# Antibody Fv designs against a DUF6440 domain-containing protein from Bacillota

Target sequence: MAGKEKRFFRIFGESRFYGSSEIWVDTKTGVNYFFHQAGYAGGLSVLLDETGKPVITPKFELENLVYNSR

Starting heavy chain (HC) and light chain (LC), each numbered sequentially: VH: QVQLLESGGKLVKPGGSLRLSCAASGFTYTNPGMIWIRQAPGKGLEWISYINHLGTKIIYADSLMGRFTISRDNAKNSLYLQMNSLRTEDTAVYYCARTETQEIEDGLYVHTIEHWGQGTLVTVSS VL: DIVMTQSPLSLPVTPGEPASISCRSSQSLLDSLGLNWLEWYLQKPGQSPQLLIYLASNRASGVPDRFSGSGSGTDFTLKISRVEAEDAGVYYCMQTLKAPLTFGGGTKVEIK

Predicted structure:
């Protein structure tokens, strides 16, 4: 853990009375994931665009996220 | 088929302000990362700023000294650049560009900066 | 900031002959997955830049196979095997590994 880059970052978060929704990014691949939580229940899915392809965060943003997390 | 069209470029006096717009058409459901790049007359390309697909991450070129603000309105498929305290060296053609996802192998996806608008000319002169 | 240096600044070429453009970065563009985050663009007179090559060596859609990119780390090359009249313009390399995104100074290819 120490001395390793963080791999997964939360890049969006929203809370409502019925639960919370978050988008996480895997900094190795750029793939975005959608996470929704209500109480003790949660679900995770790959975030897809309208053509069925993963939503991808660009490399230079990933590098910036990792660098700033030092 | 993605098309990007910048607008708002005009002649402005030094110290003035100007807002550029970039309208996206030909795609409807993908919210790409968006970029502003400029090119002074007869000169090379200079990156200005980036805003991610969610509008939650923004990065600026340090040379702007906080004078420019990027924003987006995903409901309108629009990108904006607010330019304040304009200087003569800000004279340039301003391009918007977007990220594009490419599959390179075995389900590995990367980004490129493939789609550019036609540019809008900003002239800062007394 | 990653500084991108292109050479030559100007390249007059006879049609049908090969051309080679160099791009050097001040830092390695190679990531932990073995990808080199470098793109090549052509800006034809009066036009916006168009993408030719991404990840140092992959041709963008619709780009003729006479264009090829090579190199890794800090040294990159764009080659045109047989230059045609429509290849005239200014070529730029750009690194997309780290913000701020940075371009080379450009190479003007002229057809003699």

The structures and binding effects described here are plausible, but all are computed predictions, not measurements.

## Design 1: HC L54S and LC W37L

In the starting design, our first reference, HC Leu54 in CDR-H2 rests against target Ile11 and Ile23, and LC Trp37 in CDR-L1 lies against target Lys59. Together the changes are expected to hurt binding.

LC Leu37 still reaches Lys59, and LC Ser32 gains hydrogen bonds to the target. However, HC Ser54 makes no lasting contact, and HC Asn52 loses target Glu61. Serine is probably too small and polar to cover the isoleucines, though either change could contribute.

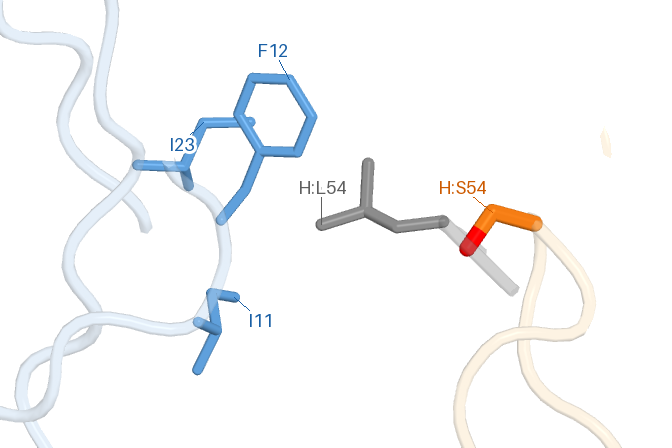
HC L54S near target Ile11, Phe12 and Ile23, with the old side chain gray, the new one orange and the target blue. The close-ups each come from a single predicted structure, whose polar contacts are dashed; the discussion ignores those that don't recur across predictions.

## Design 2: HC Y50N, LC L97S and LC L101G

HC Tyr50 in CDR-H2 contacts target Pro58, Phe60 and Glu61, hydrogen bonding to the glutamate. In CDR-L3, LC Leu97 touches target Lys59 and Glu63, and LC Leu101 meets Phe60. Shrinking all three is expected to hurt badly.

No reliable binding arrangement emerges. A likely cause is the combined loss of nonpolar surface around Phe60.

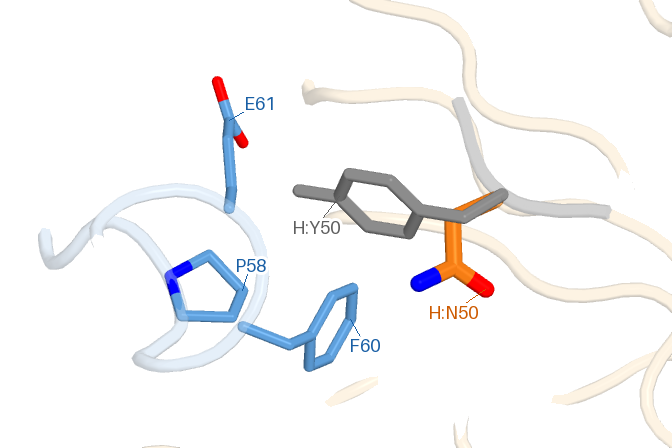
HC Y50N overlaid on the reference pose, with target Pro58, Phe60 and Glu61.

## Design 3: HC Y29F and LC K98Q

HC Tyr29 in CDR-H1 leans on target Glu50, and LC Lys98 in CDR-L3 on target Glu63. Predicted binding stays about level.

HC Phe29 loses steady contact, while HC Thr28 picks up a hydrogen bond to Glu50. LC Gln98 only grazes target Phe60 and Glu63. Neither original contact appears essential.

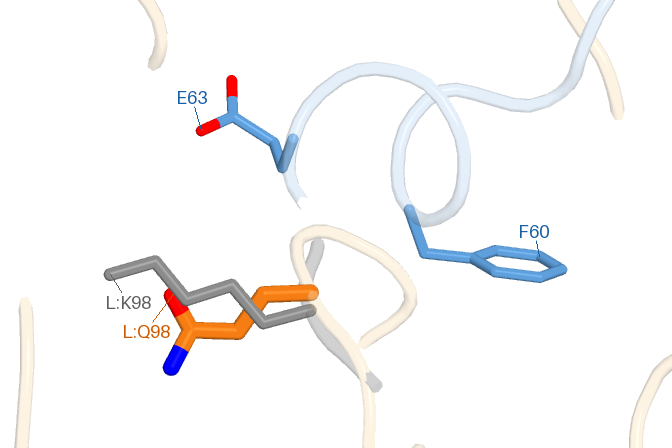
LC K98Q beside target Phe60 and Glu63.

## Design 4: HC N52R, HC T101E and LC L101Y

HC Asn52 in CDR-H2 hydrogen bonds to target Glu61. HC Thr101 in CDR-H3 brushes target Lys53, Pro54 and Ile56, and LC Leu101 contacts target Phe60. The combination is expected to hurt severely.

The complex cannot be placed with confidence. Arginine could in principle pair with Glu61, but all three replacements are larger and may crowd the interface.

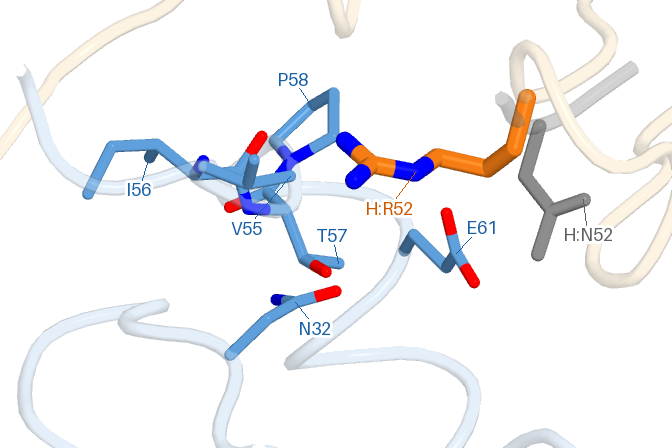
HC N52R overlaid on the reference pose, near target Asn32, Val55 to Pro58, and Glu61.

## Design 5: HC Y29N, HC Y109F and LC K98V

HC Tyr109 in CDR-H3 lies across target Lys53, Pro54 and Ile56. HC Tyr29 touches target Glu50, and LC Lys98 touches target Glu63. These changes are expected to make little difference.

Each replacement keeps the same partners. The ring at HC 109 seems sufficient without its hydroxyl, and LC 98 apparently needs no positive charge.

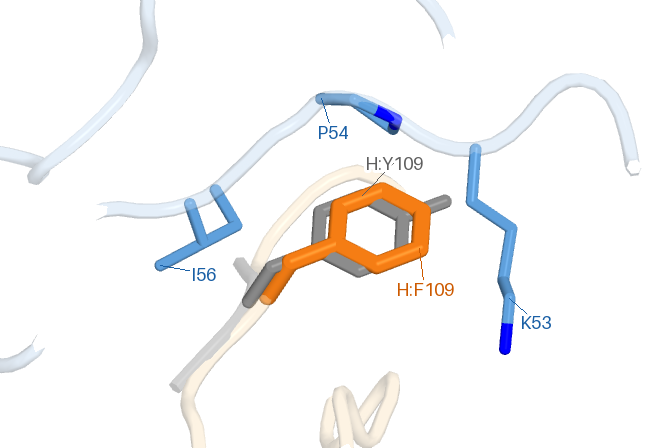
HC Y109F with target Lys53, Pro54 and Ile56.

## Design 6: HC L54M and HC Y109N

HC Leu54 covers target Ile11 and Ile23, while HC Tyr109 spans target Lys53, Pro54 and Ile56. This pair is expected to hurt.

HC Met54 contacts target Phe12 and Ile23, and HC Asn109 retains only Ile56. HC His53 also loses its hydrogen bond to target Asn32. Since phenylalanine preserves the contacts at HC 109, losing the ring is a plausible cause, although the flexible methionine may share responsibility.

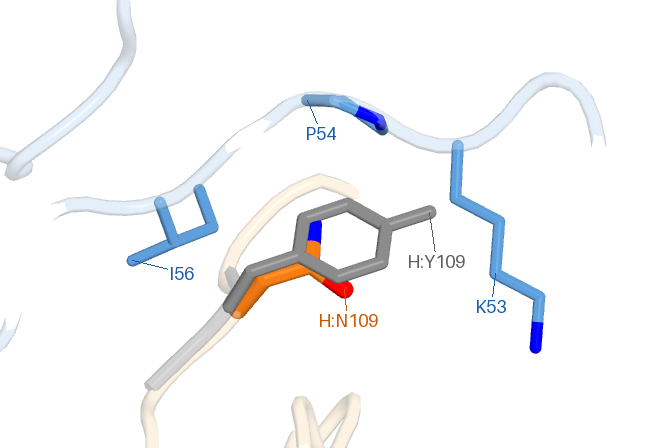
HC Y109N with target Lys53, Pro54 and Ile56.

## Design 7: HC I113E, LC L33I and LC L101F

HC Ile113 in CDR-H3 lightly touches target Phe60, against which LC Leu101 sits. LC Leu33 in CDR-L1 contacts target Lys28. The changes are expected to hurt substantially.

The prediction yields no dependable pose. A charge and a bulkier ring both arrive beside Phe60, and either might disrupt its nonpolar surroundings. The effect of LC L33I cannot be separated out.

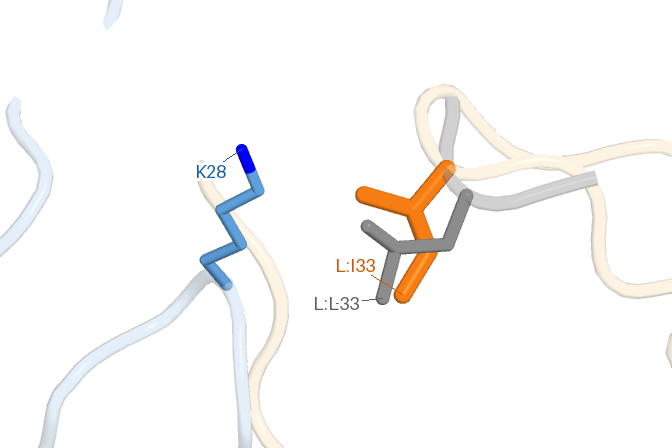
LC L33I overlaid on the reference pose, beside target Lys28.

## Design 8: LC T96Y and LC L97R

In CDR-L3, LC Thr96 skims target Lys59 and Phe60, and LC Leu97 contacts target Lys59 and Glu63. The expected effect is roughly neutral.

LC Tyr96 remains marginal. LC Arg97 forms a salt bridge with Glu63 and a backbone hydrogen bond with Phe60, but gives up Lys59. The new bonds may merely offset the lost packing and the cost of shedding water.

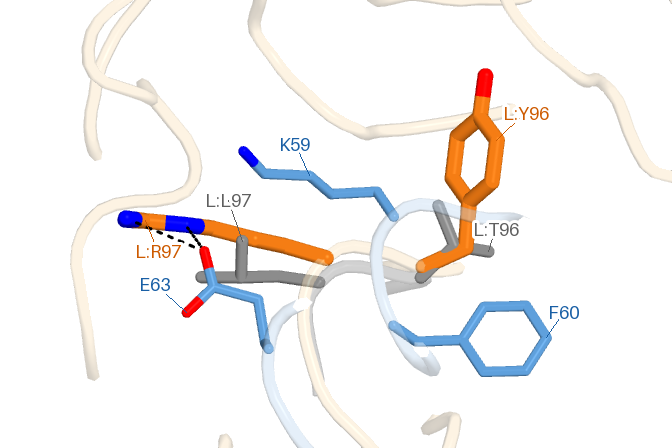
LC L97R and T96Y near target Lys59, Phe60 and Glu63.

## Design 9: HC H53F and HC L54I

In CDR-H2, HC His53 hydrogen bonds to target Asn32, and HC Leu54 meets target Ile11 and Ile23. The pair is expected to help, and this design becomes the reference.

HC Phe53 nestles among target Ile11, Ile23, Asn32, Leu47 and Val55. HC Ile54 adds target Phe12 to leucine's contacts, and HC Thr56 now packs against Ile11. Filling this largely hydrophobic patch probably outweighs the lost hydrogen bond, though the changes are not tested separately.

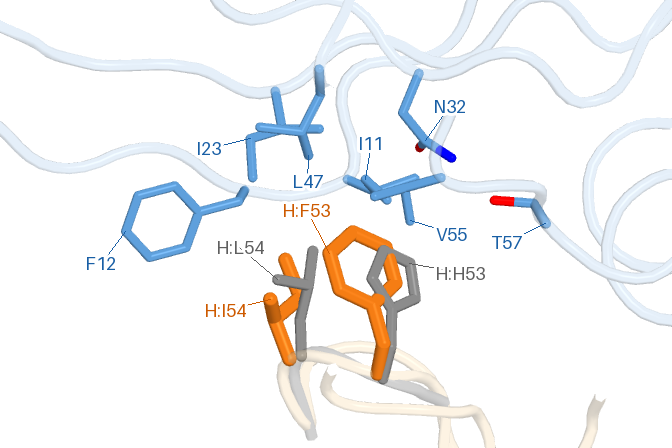
HC H53F and L54I with target Ile11, Phe12, Ile23, Asn32, Leu47 and Val55.

## Design 10: HC Y50V, HC V110W and LC K98M

HC Tyr50 engages target Pro58, Phe60 and Glu61. HC Val110 in CDR-H3 just reaches target Ile56, and LC Lys98 contacts target Glu63. This set is expected to hurt a great deal.

No trustworthy pose results. As in design 2, the tyrosine ring and its bond to Glu61 are removed, which suggests they matter. The large tryptophan could also be responsible, whereas LC 98 tolerates other replacements.

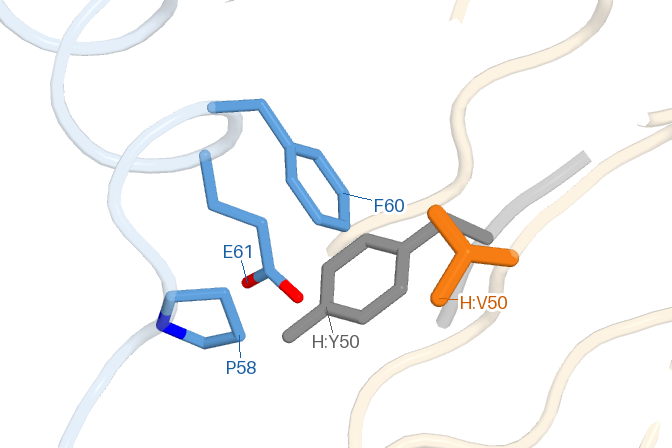
HC Y50V with target Pro58, Phe60 and Glu61.

## Design 11: HC I35S and HC N52D

HC Ile35 in CDR-H1 grazes target Phe60, and HC Asn52 hydrogen bonds to target Glu61. Changing both is expected to hurt sharply.

HC Asp52 puts a negative charge close to Glu61, and HC Ser35 has no stable target contact. HC Phe53 also slips away from target Ile11 and Asn32. Repulsion is a likely contributor. Together with design 4, this suggests that HC 52 suits a small, neutral hydrogen-bond donor.

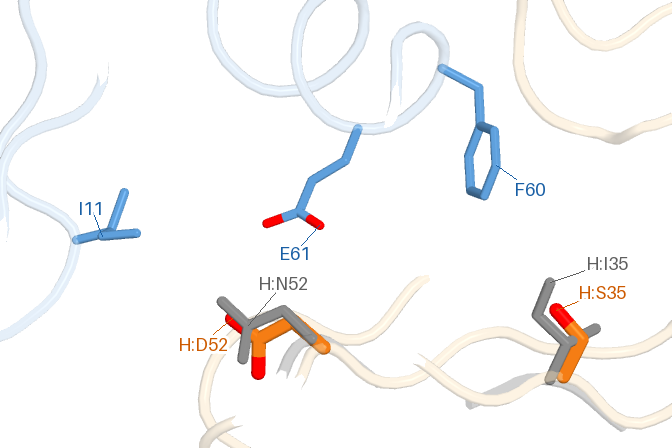
HC N52D and I35S near target Ile11, Phe60 and Glu61.

## Design 12: HC Y29S and HC F53N

HC Tyr29 contacts target Glu50, partly through a backbone hydrogen bond. HC Phe53 occupies the patch formed by target Ile11, Ile23, Asn32, Leu47 and Val55. The changes are expected to hurt.

HC Ser29 still meets Glu50, but HC Asn53 keeps only a faint contact with Val55. Because HC 29 accepts other side chains, the emptied hydrophobic patch is the likelier explanation.

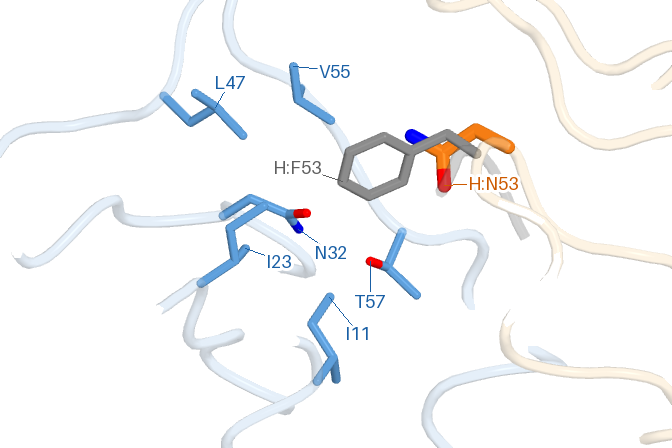
HC F53N near target Ile11, Ile23, Asn32, Leu47 and Val55.

## Design 13: HC F53Y and LC L101V

HC Phe53 sits in the patch around target Ile23 and Leu47, and LC Leu101 rests on target Phe60. No appreciable change in binding is expected.

HC Tyr53 hydrogen bonds to target Asn32 and keeps Leu47 and Val55, but loses Ile11 and Ile23, possibly an even trade. LC Val101 still contacts Phe60. Given the earlier glycine and aromatic variants, a medium-sized aliphatic residue seems to fit best there.

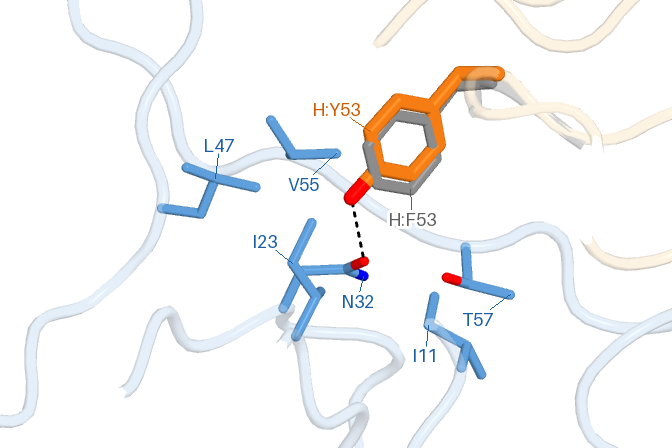
HC F53Y near target Ile11, Ile23, Asn32, Leu47 and Val55.

## Design 14: HC N31A, HC K57R and HC H111T

HC Asn31 in CDR-H1 has no persistent target contact. HC Lys57 in CDR-H2 lies along target Glu61 and Leu65 and hydrogen bonds to Asn64. HC His111 in CDR-H3 touches target Pro58, Lys59 and Phe60, bonding to the Lys59 backbone. Together the changes are expected to help, making this the new reference.

HC Arg57 keeps lysine's contacts and adds a salt bridge to Glu61. HC Ala31 meets target Val55, while HC Thr111 contacts target Ile56 and Pro58 without the backbone bond. Both charge pairing and nonpolar fit may contribute.

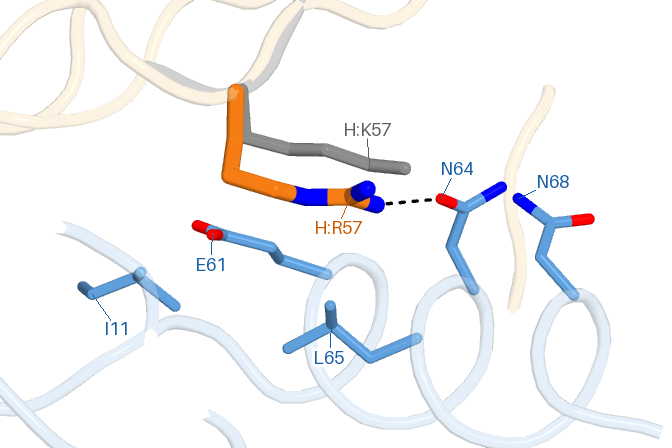
HC K57R near target Glu61, Asn64 and Leu65.

## Design 15: HC F27I, HC Y29F and HC Y109F

HC Phe27 in CDR-H1 makes no consistent target contact, HC Tyr29 touches target Glu50, and HC Tyr109 covers target Lys53, Pro54 and Ile56. Binding is expected to stay much the same.

HC Ile27 takes over the Glu50 contact from HC 29, and HC Phe109 again keeps tyrosine's partners. HC Glu100 gains a salt bridge to Lys53, and the contacts do not explain why this brings no predicted benefit.

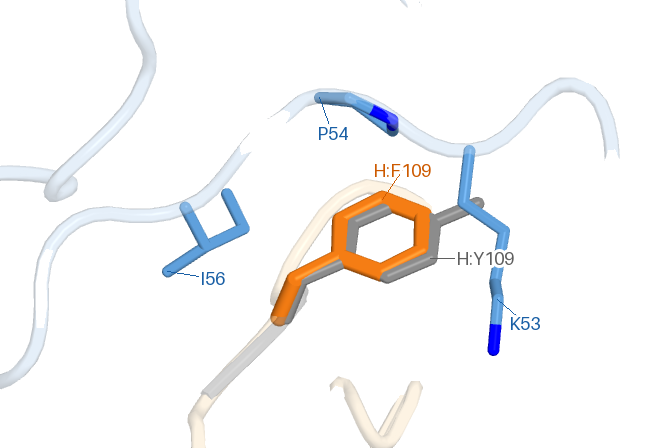
HC Y109F with target Lys53, Pro54 and Ile56.

## Design 16: HC T28E and HC Y29S

In CDR-H1, HC Thr28 brushes target Glu50 and HC Tyr29 rests against it. The pair is expected neither to help nor to hurt noticeably.

HC Glu28 and Ser29 make only glancing contacts, with target Thr51 and Asp49 respectively. This loop contact seems to contribute little, which supports attributing the loss in design 12 mainly to HC F53N.

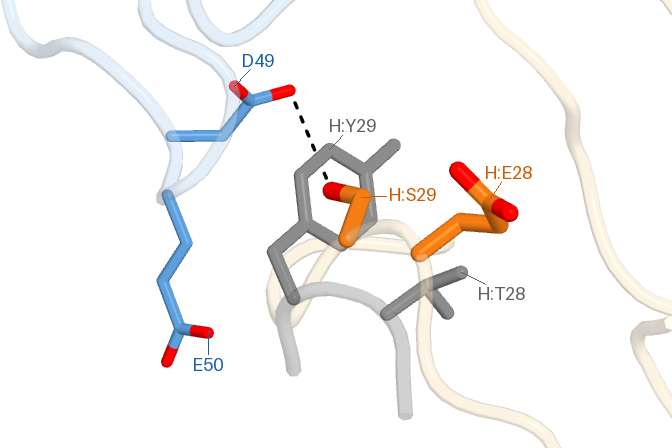
HC Y29S and T28E near target Asp49 and Glu50.

## Final design

Design 14 is the best overall. It carries HC N31A, H53F, L54I, K57R and H111T, with the LC unchanged. Its modelled interface is confident, and its predicted binding is far better than that of the starting design.

Final sequences: VH: QVQLLESGGKLVKPGGSLRLSCAASGFTYTAPGMIWIRQAPGKGLEWISYINFIGTRIIYADSLMGRFTISRDNAKNSLYLQMNSLRTEDTAVYYCARTETQEIEDGLYVTTIEHWGQGTLVTVSS VL: DIVMTQSPLSLPVTPGEPASISCRSSQSLLDSLGLNWLEWYLQKPGQSPQLLIYLASNRASGVPDRFSGSGSGTDFTLKISRVEAEDAGVYYCMQTLKAPLTFGGGTKVEIK

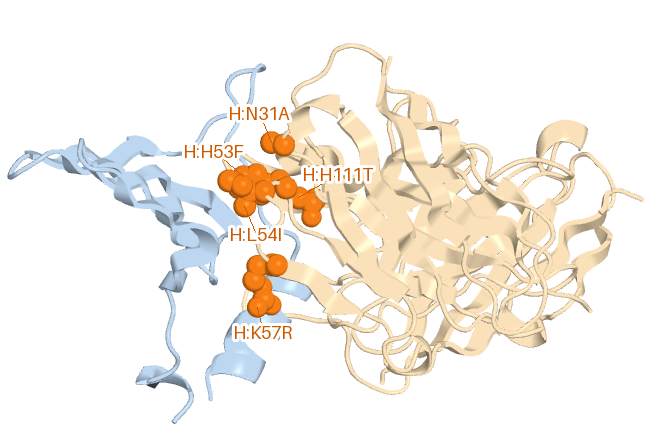
The final complex, with the target pale blue, the binder pale orange and the changed side chains as orange spheres.

## What this target wants from a binder

The predictions favor an aromatic ring at HC 53 for the patch around target Ile11, Ile23, Leu47 and Val55, with a branched hydrophobic neighbor at HC 54 reaching target Phe12. A second ring, tyrosine or phenylalanine at HC 109, suits target Lys53, Pro54 and Ile56. Small side chains at HC 31 and 111 fit against target Val55 to Pro58.

Around target Phe60 and Glu61, the predictions favor HC Tyr50, neutral HC Asn52, positively charged HC Arg57, and leucine or valine at LC 101. LC Asp31 supplies a salt bridge to target Lys59 but is never varied. HC 29 and LC 98 are comparatively permissive.

The predictions disfavor small polar residues at HC 53, 54 and 109, an acid next to target Glu61, and removal of the HC Tyr50 ring. Added bulk or charge beside target Phe60 also looks risky. Because every design combines changes, these position-by-position preferences remain inferences.